Interviewer: What are we starting from? The target is a DUF721 domain-containing protein from Gammaproteobacteria: MRTNRTPPRRSRPETLGSALGDLSEQARDQVALAKLLRESLQPGLRAGFAGSDLDPGGTLTVFAAAPEWAARLRFEAGNMEQAAGNGGWPVRRVRIRLAL

The starting design is an 87-residue minibinder: SRRARRRILRALRGLRRTIRKAKTPIGRRERRQLLRLIRRAAREARAAQRRYFRELRREVRRNPRISPGDALEIVDILAILVEAAAQ

In silico complex, binder last:
Amino acid sequence: MRTNRTPPRRSRPETLGSALGDLSEQARDQVALAKLLRESLQPGLRAGFAGSDLDPGGTLTVFAAAPEWAARLRFEAGNMEQAAGNGGWPVRRVRIRLAL
Amino acid sequence: SRRARRRILRALRGLRRTIRKAKTPIGRRERRQLLRLIRRAAREARAAQRRYFRELRREVRRNPRISPGDALEIVDILAILVEAAAQ
Repeated sequence: MRTNRTPPRRSRPETLGSALGDLSEQARDQVALAKLLRESLQPGLRAGFAGSDLDPGGTLTVFAAAPEWAARLRFEAGNMEQAAGNGGWPVRRVRIRLAL
Repeated sequence: SRRARRRILRALRGLRRTIRKAKTPIGRRERRQLLRLIRRAAREARAAQRRYFRELRREVRRNPRISPGDALEIVDILAILVEAAAQ
């Protein structure tokens, strides 16, 4: 007996190509943001910058290479938020995490 | 490590050359190598990039037939992410 399934809830399934296109765009965007943030830091802090991720809700997570770097990067949170905003990325808050 | 990332990039370049020759969906060997490289790259990645590796792995696993064009796109995304992790 064949079950009557509701048509997809709107899962017009994305082709692999479209899913990859979305991932590529997101990856390039986040890499560009990370580069901008790293370049906004004075050279002595750049070694401690281990990446960033901006989520759709506006939370920018900045990853520190070690705890001593995390402390210094916290003092830069406002500057990084402003740099991101000037580059067109809407940041609502910044948090610092250790990279693992 | 820097050495591990360089080996991954070299492997990606080799895989790209193989895929460029393909006229049909990539074979089981190439698909397996792609999954292996995604896992290796993920171990070298910064935490910021982990979600991209999870999503790439998921998409490859969901698709037993991967066109050469899509496979090249996966290789390109991996290269972008691995190169971005190098500081």

How does it sit on the target?

Designer: Every structure and outcome here is a computational prediction, with no experimental measurement behind it. The binder lays its third and fourth helices against a helical stretch of the target. Binder E59, N63, I66 and D70 gather around target L16, while D70, E73, I74 and I77 cover target L20, and E55 and L56 meet target L23. Farther along, binder Y52, I80 and A84 lie against the target between Q26 and V31. Binder R46, A47 and A48 reach the target's strands around A50, S52 and F63, and binder R51 forms a salt bridge with target D53.

Interviewer: With that as the parent sequence, what does A48->P do?

Designer: Predicted binding is essentially unchanged, so the parent stays. Near the start of the third helix, proline still touches target F63 but gives up S52, and binder A47 loses its own contact with F63. Helices often tolerate proline in their first turn, which may explain the indifference.

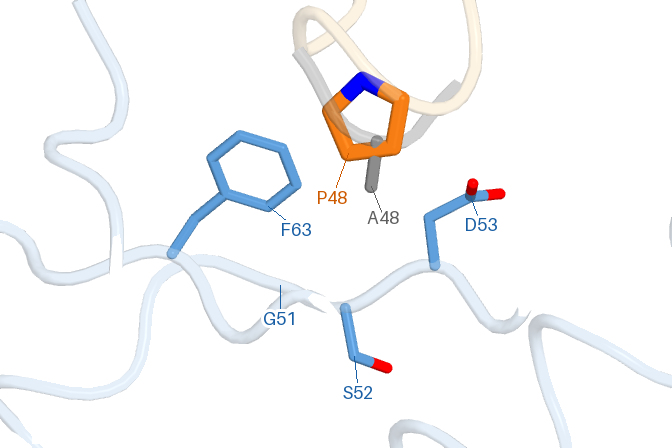
A48->P beside target S52 and F63, with the old side chain gray, the new one orange and target residues blue. Only one of the repeated predictions is pictured each time, with dashes for its possible hydrogen bonds; the text counts only contacts that most of the models share.

Interviewer: What about A47->D with N63->Q?

Designer: The pair is computed to be strongly unfavorable. In the loop, Q63 still meets target L16, but D47 leaves target F63 and only grazes A99 and L100. A carboxylate is plausibly a poor neighbor for that aromatic ring, though neither substitution is tested alone.

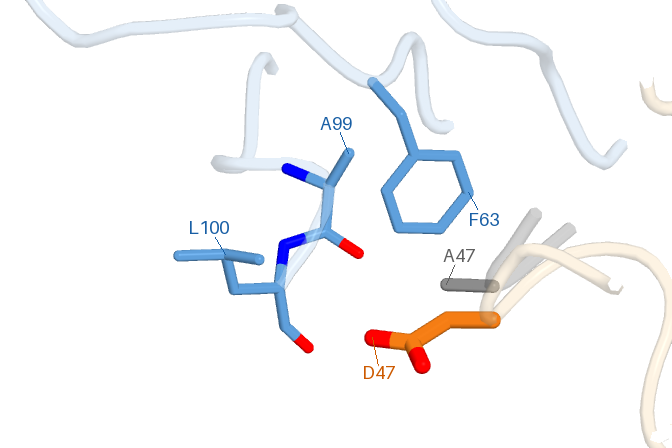
A47->D with target F63, A99 and L100.

Interviewer: And I66->V with D70->T?

Designer: The modelled interface deteriorates sharply. The shorter V66 no longer holds against target L16, and T70, in the fourth helix, keeps L16 but loses L20. Binder E73 also loses its hydrogen bond to target S24. Thinner cover over these leucines is a likely cost.

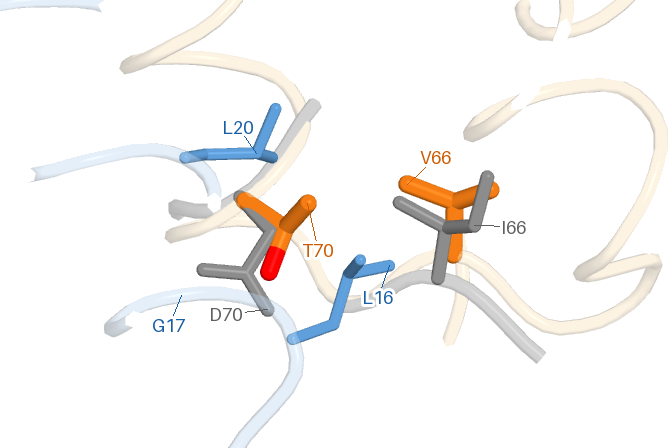
D70->T and I66->V near target L16, G17 and L20.

Interviewer: How does I66->W fare alone?

Designer: This mutant is far less likely to bind, by the model. Isoleucine rests against target L16, whereas with tryptophan the binder cannot be placed reliably. The ring may be too bulky for this loop site, but there are no dependable contacts to confirm that.

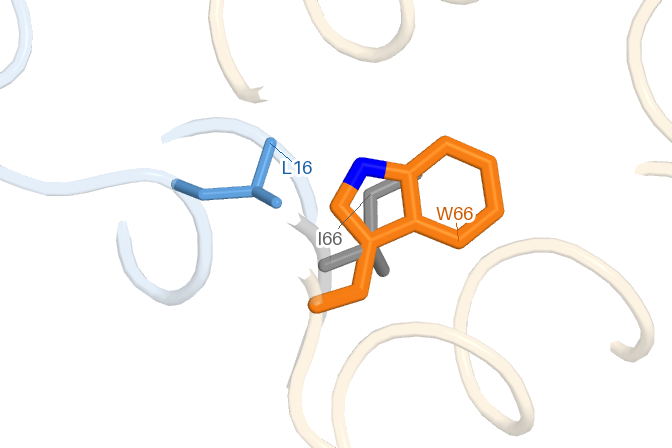
I66->W beside target L16.

Interviewer: What happens with L56->R and D70->Q?

Designer: Predicted binding is greatly reduced, and the binder's position becomes uncertain. In the parent, L56 touches target L23, and D70 touches target L16 and L20. Trading a leucine pairing for a charged side chain could be costly, although the longer glutamine may contribute too.

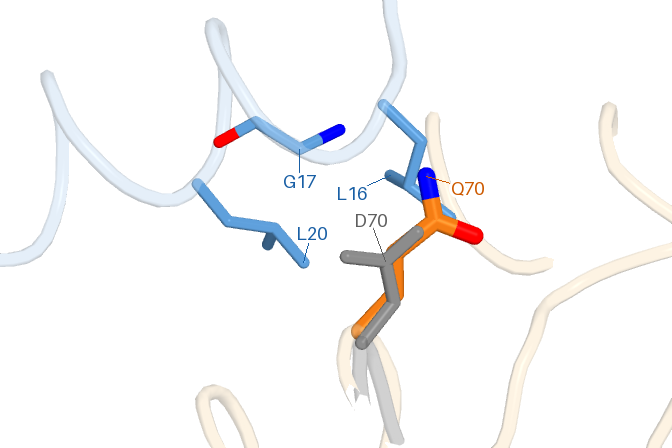
D70->Q near target L16 and L20, with the mutant laid onto the parent's pose.

Interviewer: And D70->N with I80->L?

Designer: Predicted binding is improved, and this becomes the parent sequence. N70 keeps target L16 and L20, with much the same shape as aspartate but no charge. Farther along the fourth helix, I80 touches only target R28, while L80 also reaches A27 and V31. Either the neutral amide beside the leucines or the broader nonpolar contact could be responsible.

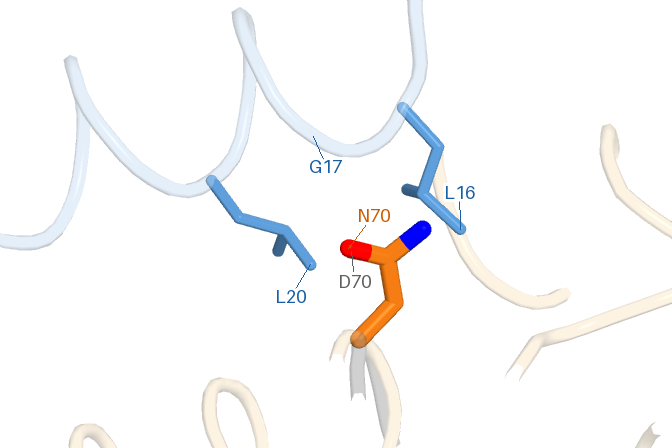
D70->N with target L16, G17 and L20.

Interviewer: On that parent, what do A47->P, Y52->L and E73->I give?

Designer: A much poorer predicted binder, with no trustworthy arrangement on the target. In the parent, A47 meets target F63, E73 meets target L20, and Y52 lies against target Q26 and A27, hydrogen bonding to the Q26 backbone. Losing the aromatic ring is one possible cause among these changes.

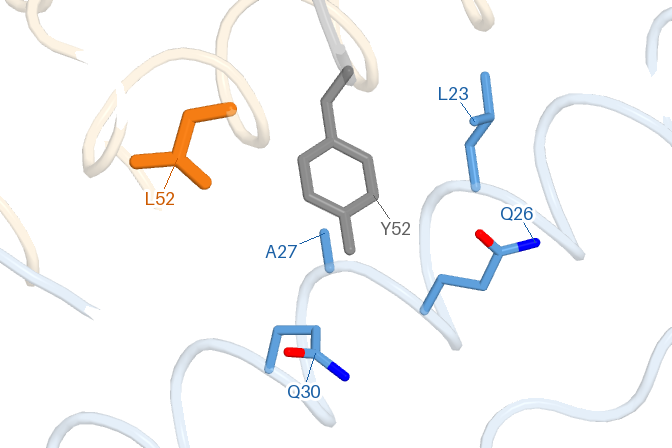
Y52->L near target L23, Q26, A27 and Q30, with the mutant superimposed on the parent's pose.

Interviewer: How about E55->L, I66->W and E73->I?

Designer: Together they are computed to be highly unfavorable. L55 and I73 retain target L23 and L20 respectively, and binder I77 gains L23. However, W66 only brushes target L16, and binder E59 comes away from L16 and A19. Since tryptophan at 66 is also unfavorable alone, it is the leading suspect.

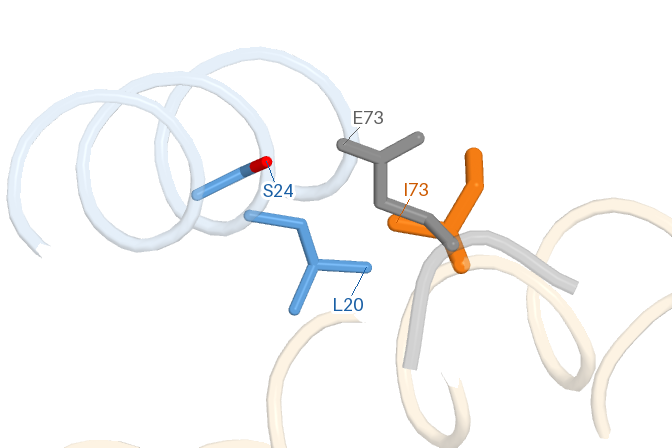
E73->I beside target L20 and S24.

Interviewer: What comes of Y52->T with A84->I?

Designer: Predicted binding falls steeply. I84 meets target V31 as alanine does, but T52 gives up target Q26 and A27 and merely skims L23. The binder shifts, and its E59 loses target L16. Threonine is probably too short to replace the ring, and it is also a weak helix former.

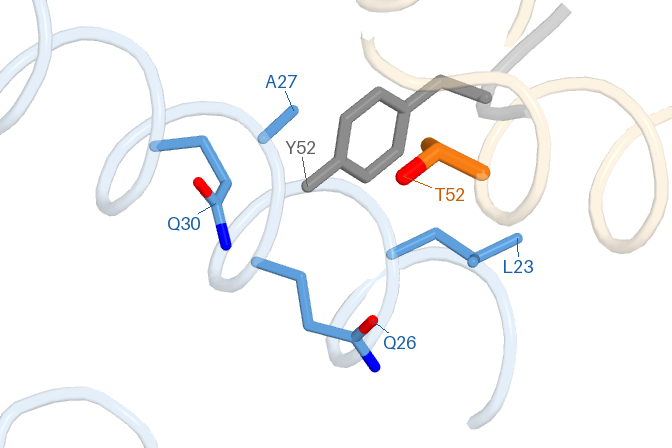
Y52->T with target L23, Q26, A27 and Q30.

Interviewer: And R50->F, R51->I and N70->M?

Designer: The modelled interface deteriorates badly. Position 50 makes no lasting contact before or after, and M70 keeps target L16 and L20. I51 touches target R9 but cannot form the salt bridge to D53. Binder Y52 also trades its hydrogen bond for contact with target Q30. The lost charge pair is a plausible cause, though it is not isolated.

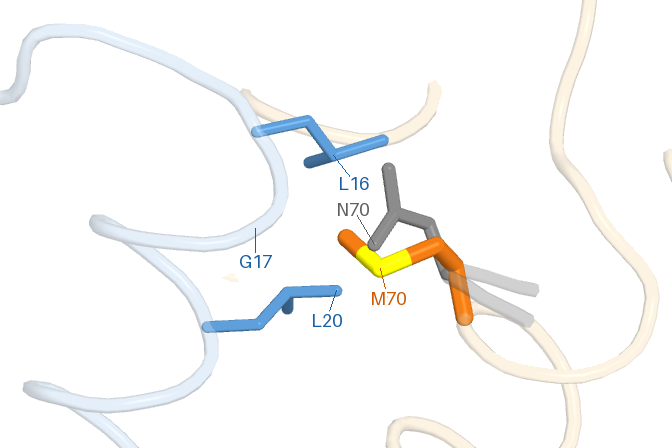
N70->M near target L16, G17 and L20.

Interviewer: What does Y52->F do alone?

Designer: It makes a better predicted binder and is carried forward as the parent sequence. Removing the hydroxyl sacrifices the hydrogen bond to the target Q26 backbone, yet the ring keeps Q26 and A27 and adds Q30. Binder R51 also gains a hydrogen bond to Q26. The site appears to value the ring's fit more than the hydroxyl.

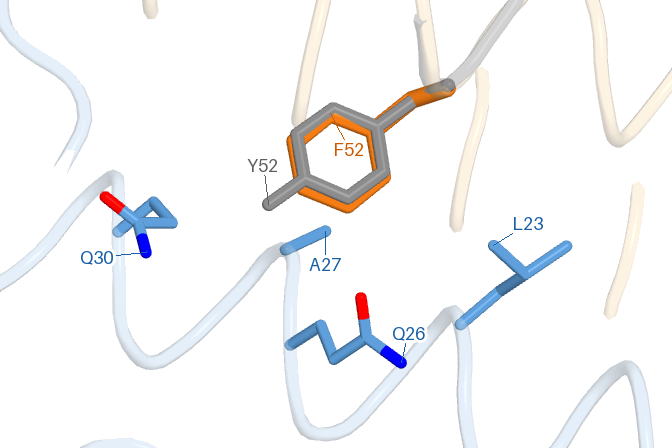
Y52->F among target L23, Q26, A27 and Q30.

Interviewer: From there, what about E55->Q with N70->Y?

Designer: By the model, this mutant is much less likely to bind. Q55 stays against target L23, but Y70 keeps only L20 and loses L16. Binder I66 also leaves target L16, and binder E59 leaves target A19, suggesting that the large ring disturbs this cluster.

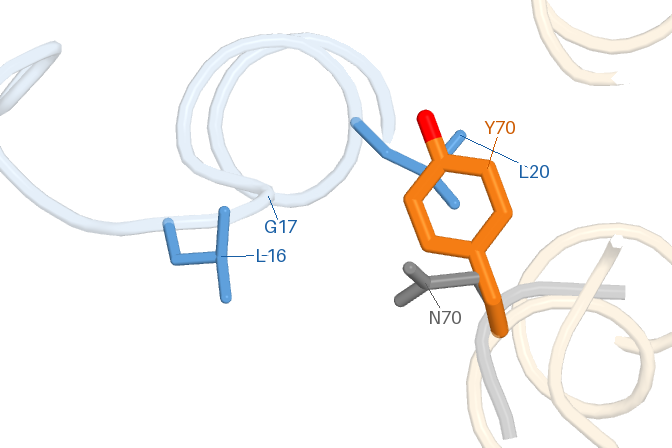
N70->Y beside target L16, G17 and L20.

Interviewer: And R51->T with N70->T?

Designer: Predicted binding is severely reduced, and no reliable complex emerges. In the parent, R51 sits near the like charge of target R9, but it bonds to Q26 and pairs with D53. Threonine has neither its reach nor its charge. Replacing N70, which covers target L16 and L20, may matter as well.

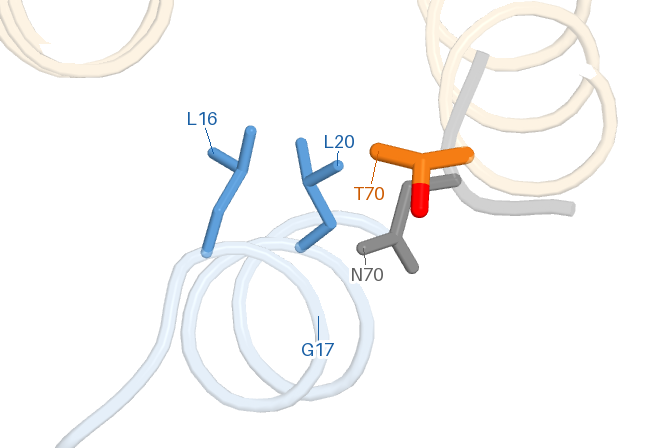
N70->T with target L16, G17 and L20.

Interviewer: What follows from A48->I, R50->Y and E73->Y?

Designer: The combination is computed to be very unfavorable. I48 adds target D53 to its contacts on the strands, and Y73 extends from target L20 to G21 and S24. Y50 loses the hydrogen bond that R50 makes to the target L100 backbone in this parent. That loss or crowding could be responsible, and wider contact evidently need not mean a better fit.

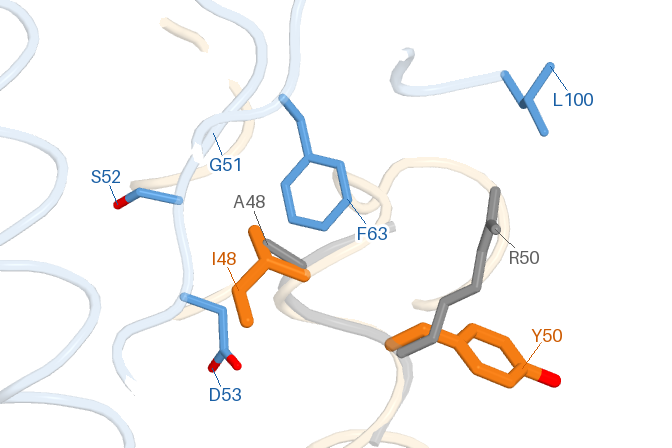
A48->I and R50->Y near target S52, D53, F63 and L100.

Interviewer: What about N70->Y by itself?

Designer: It gives a far poorer predicted binder. As before, binder positions 70 and 66 lose target L16, and E59 loses target A19. Tyrosine is therefore enough to cause those losses without E55->Q, probably because it fits badly where the compact asparagine spans both leucines.

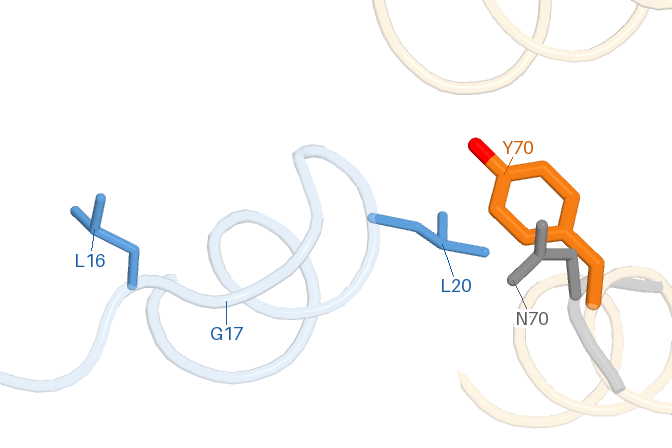
N70->Y near target L16, G17 and L20.

Interviewer: And F52->Y with I74->V?

Designer: Predicted binding is reduced. Tyrosine recovers its hydrogen bond to the target Q26 backbone but loses Q30, and binder R51 loses its bond to Q26. V74 still touches target L20. Undoing the favorable substitution at 52 likely explains at least part of the decline.

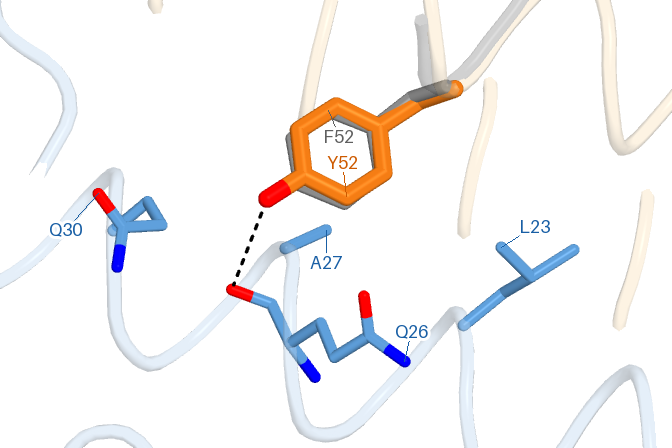
F52->Y with target L23, Q26, A27 and Q30.

Interviewer: What do R46->N, A47->P and E59->L do?

Designer: The modelled interface improves, and all three are kept. In the loop, N46 stays against target A50 but loses arginine's hydrogen bond to its backbone. P47 keeps target F63 and adds A99, and may steady the start of the helix. L59 meets target L16 and A19 as glutamate does, now with a nonpolar side chain that should suit them better. No single substitution can be given the credit.

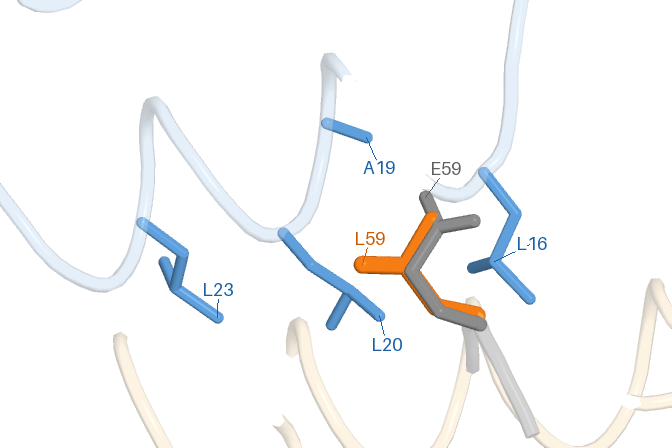
E59->L among target L16, A19, L20 and L23.

Interviewer: Which design is best overall?

Designer: That one, carrying R46->N, A47->P, Y52->F, E59->L, D70->N and I80->L. It is a far better predicted binder than the start, and its interface is modelled with confidence. Its sequence is: SRRARRRILRALRGLRRTIRKAKTPIGRRERRQLLRLIRRAAREANPAQRRFFRELRRLVRRNPRISPGNALEIVDILALLVEAAAQ

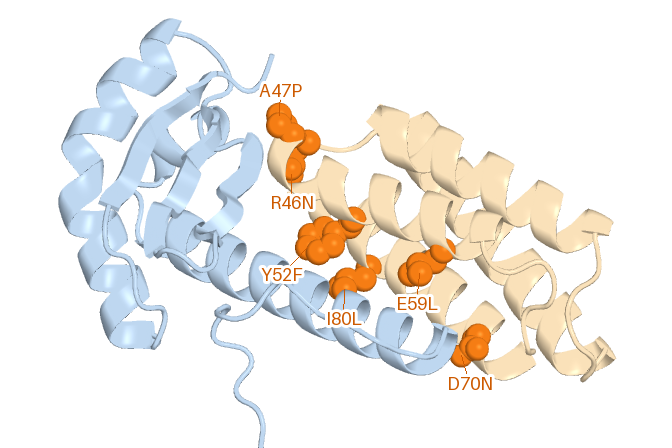
The whole final complex, with the target pale blue, the binder pale orange and side chains that differ from the start as orange spheres.

Interviewer: So what does this target want from a binder?

Designer: The predictions favor close, largely nonpolar cover over target L16, A19, L20 and L23. Binder L56, L59, I66 and I74 supply it, alongside E55, N63, E73 and a compact, neutral N70. Beside target Q26, A27 and Q30, they favor an aromatic ring at binder position 52, with phenylalanine ahead of tyrosine. Binder L80 and A84 extend the cover to target V31.

At the strands, the favored design sets small side chains, P47 and A48, against target F63, and keeps the long, positive R51 to reach target D53 and Q26.

The clearest things to avoid are tryptophan at binder position 66 and tyrosine at 70, each computed to be strongly unfavorable alone. More tentatively, since these changes come in combinations, the predictions disfavor charge at 47 or 56, losing the arginine at 51, and losing the ring at 52.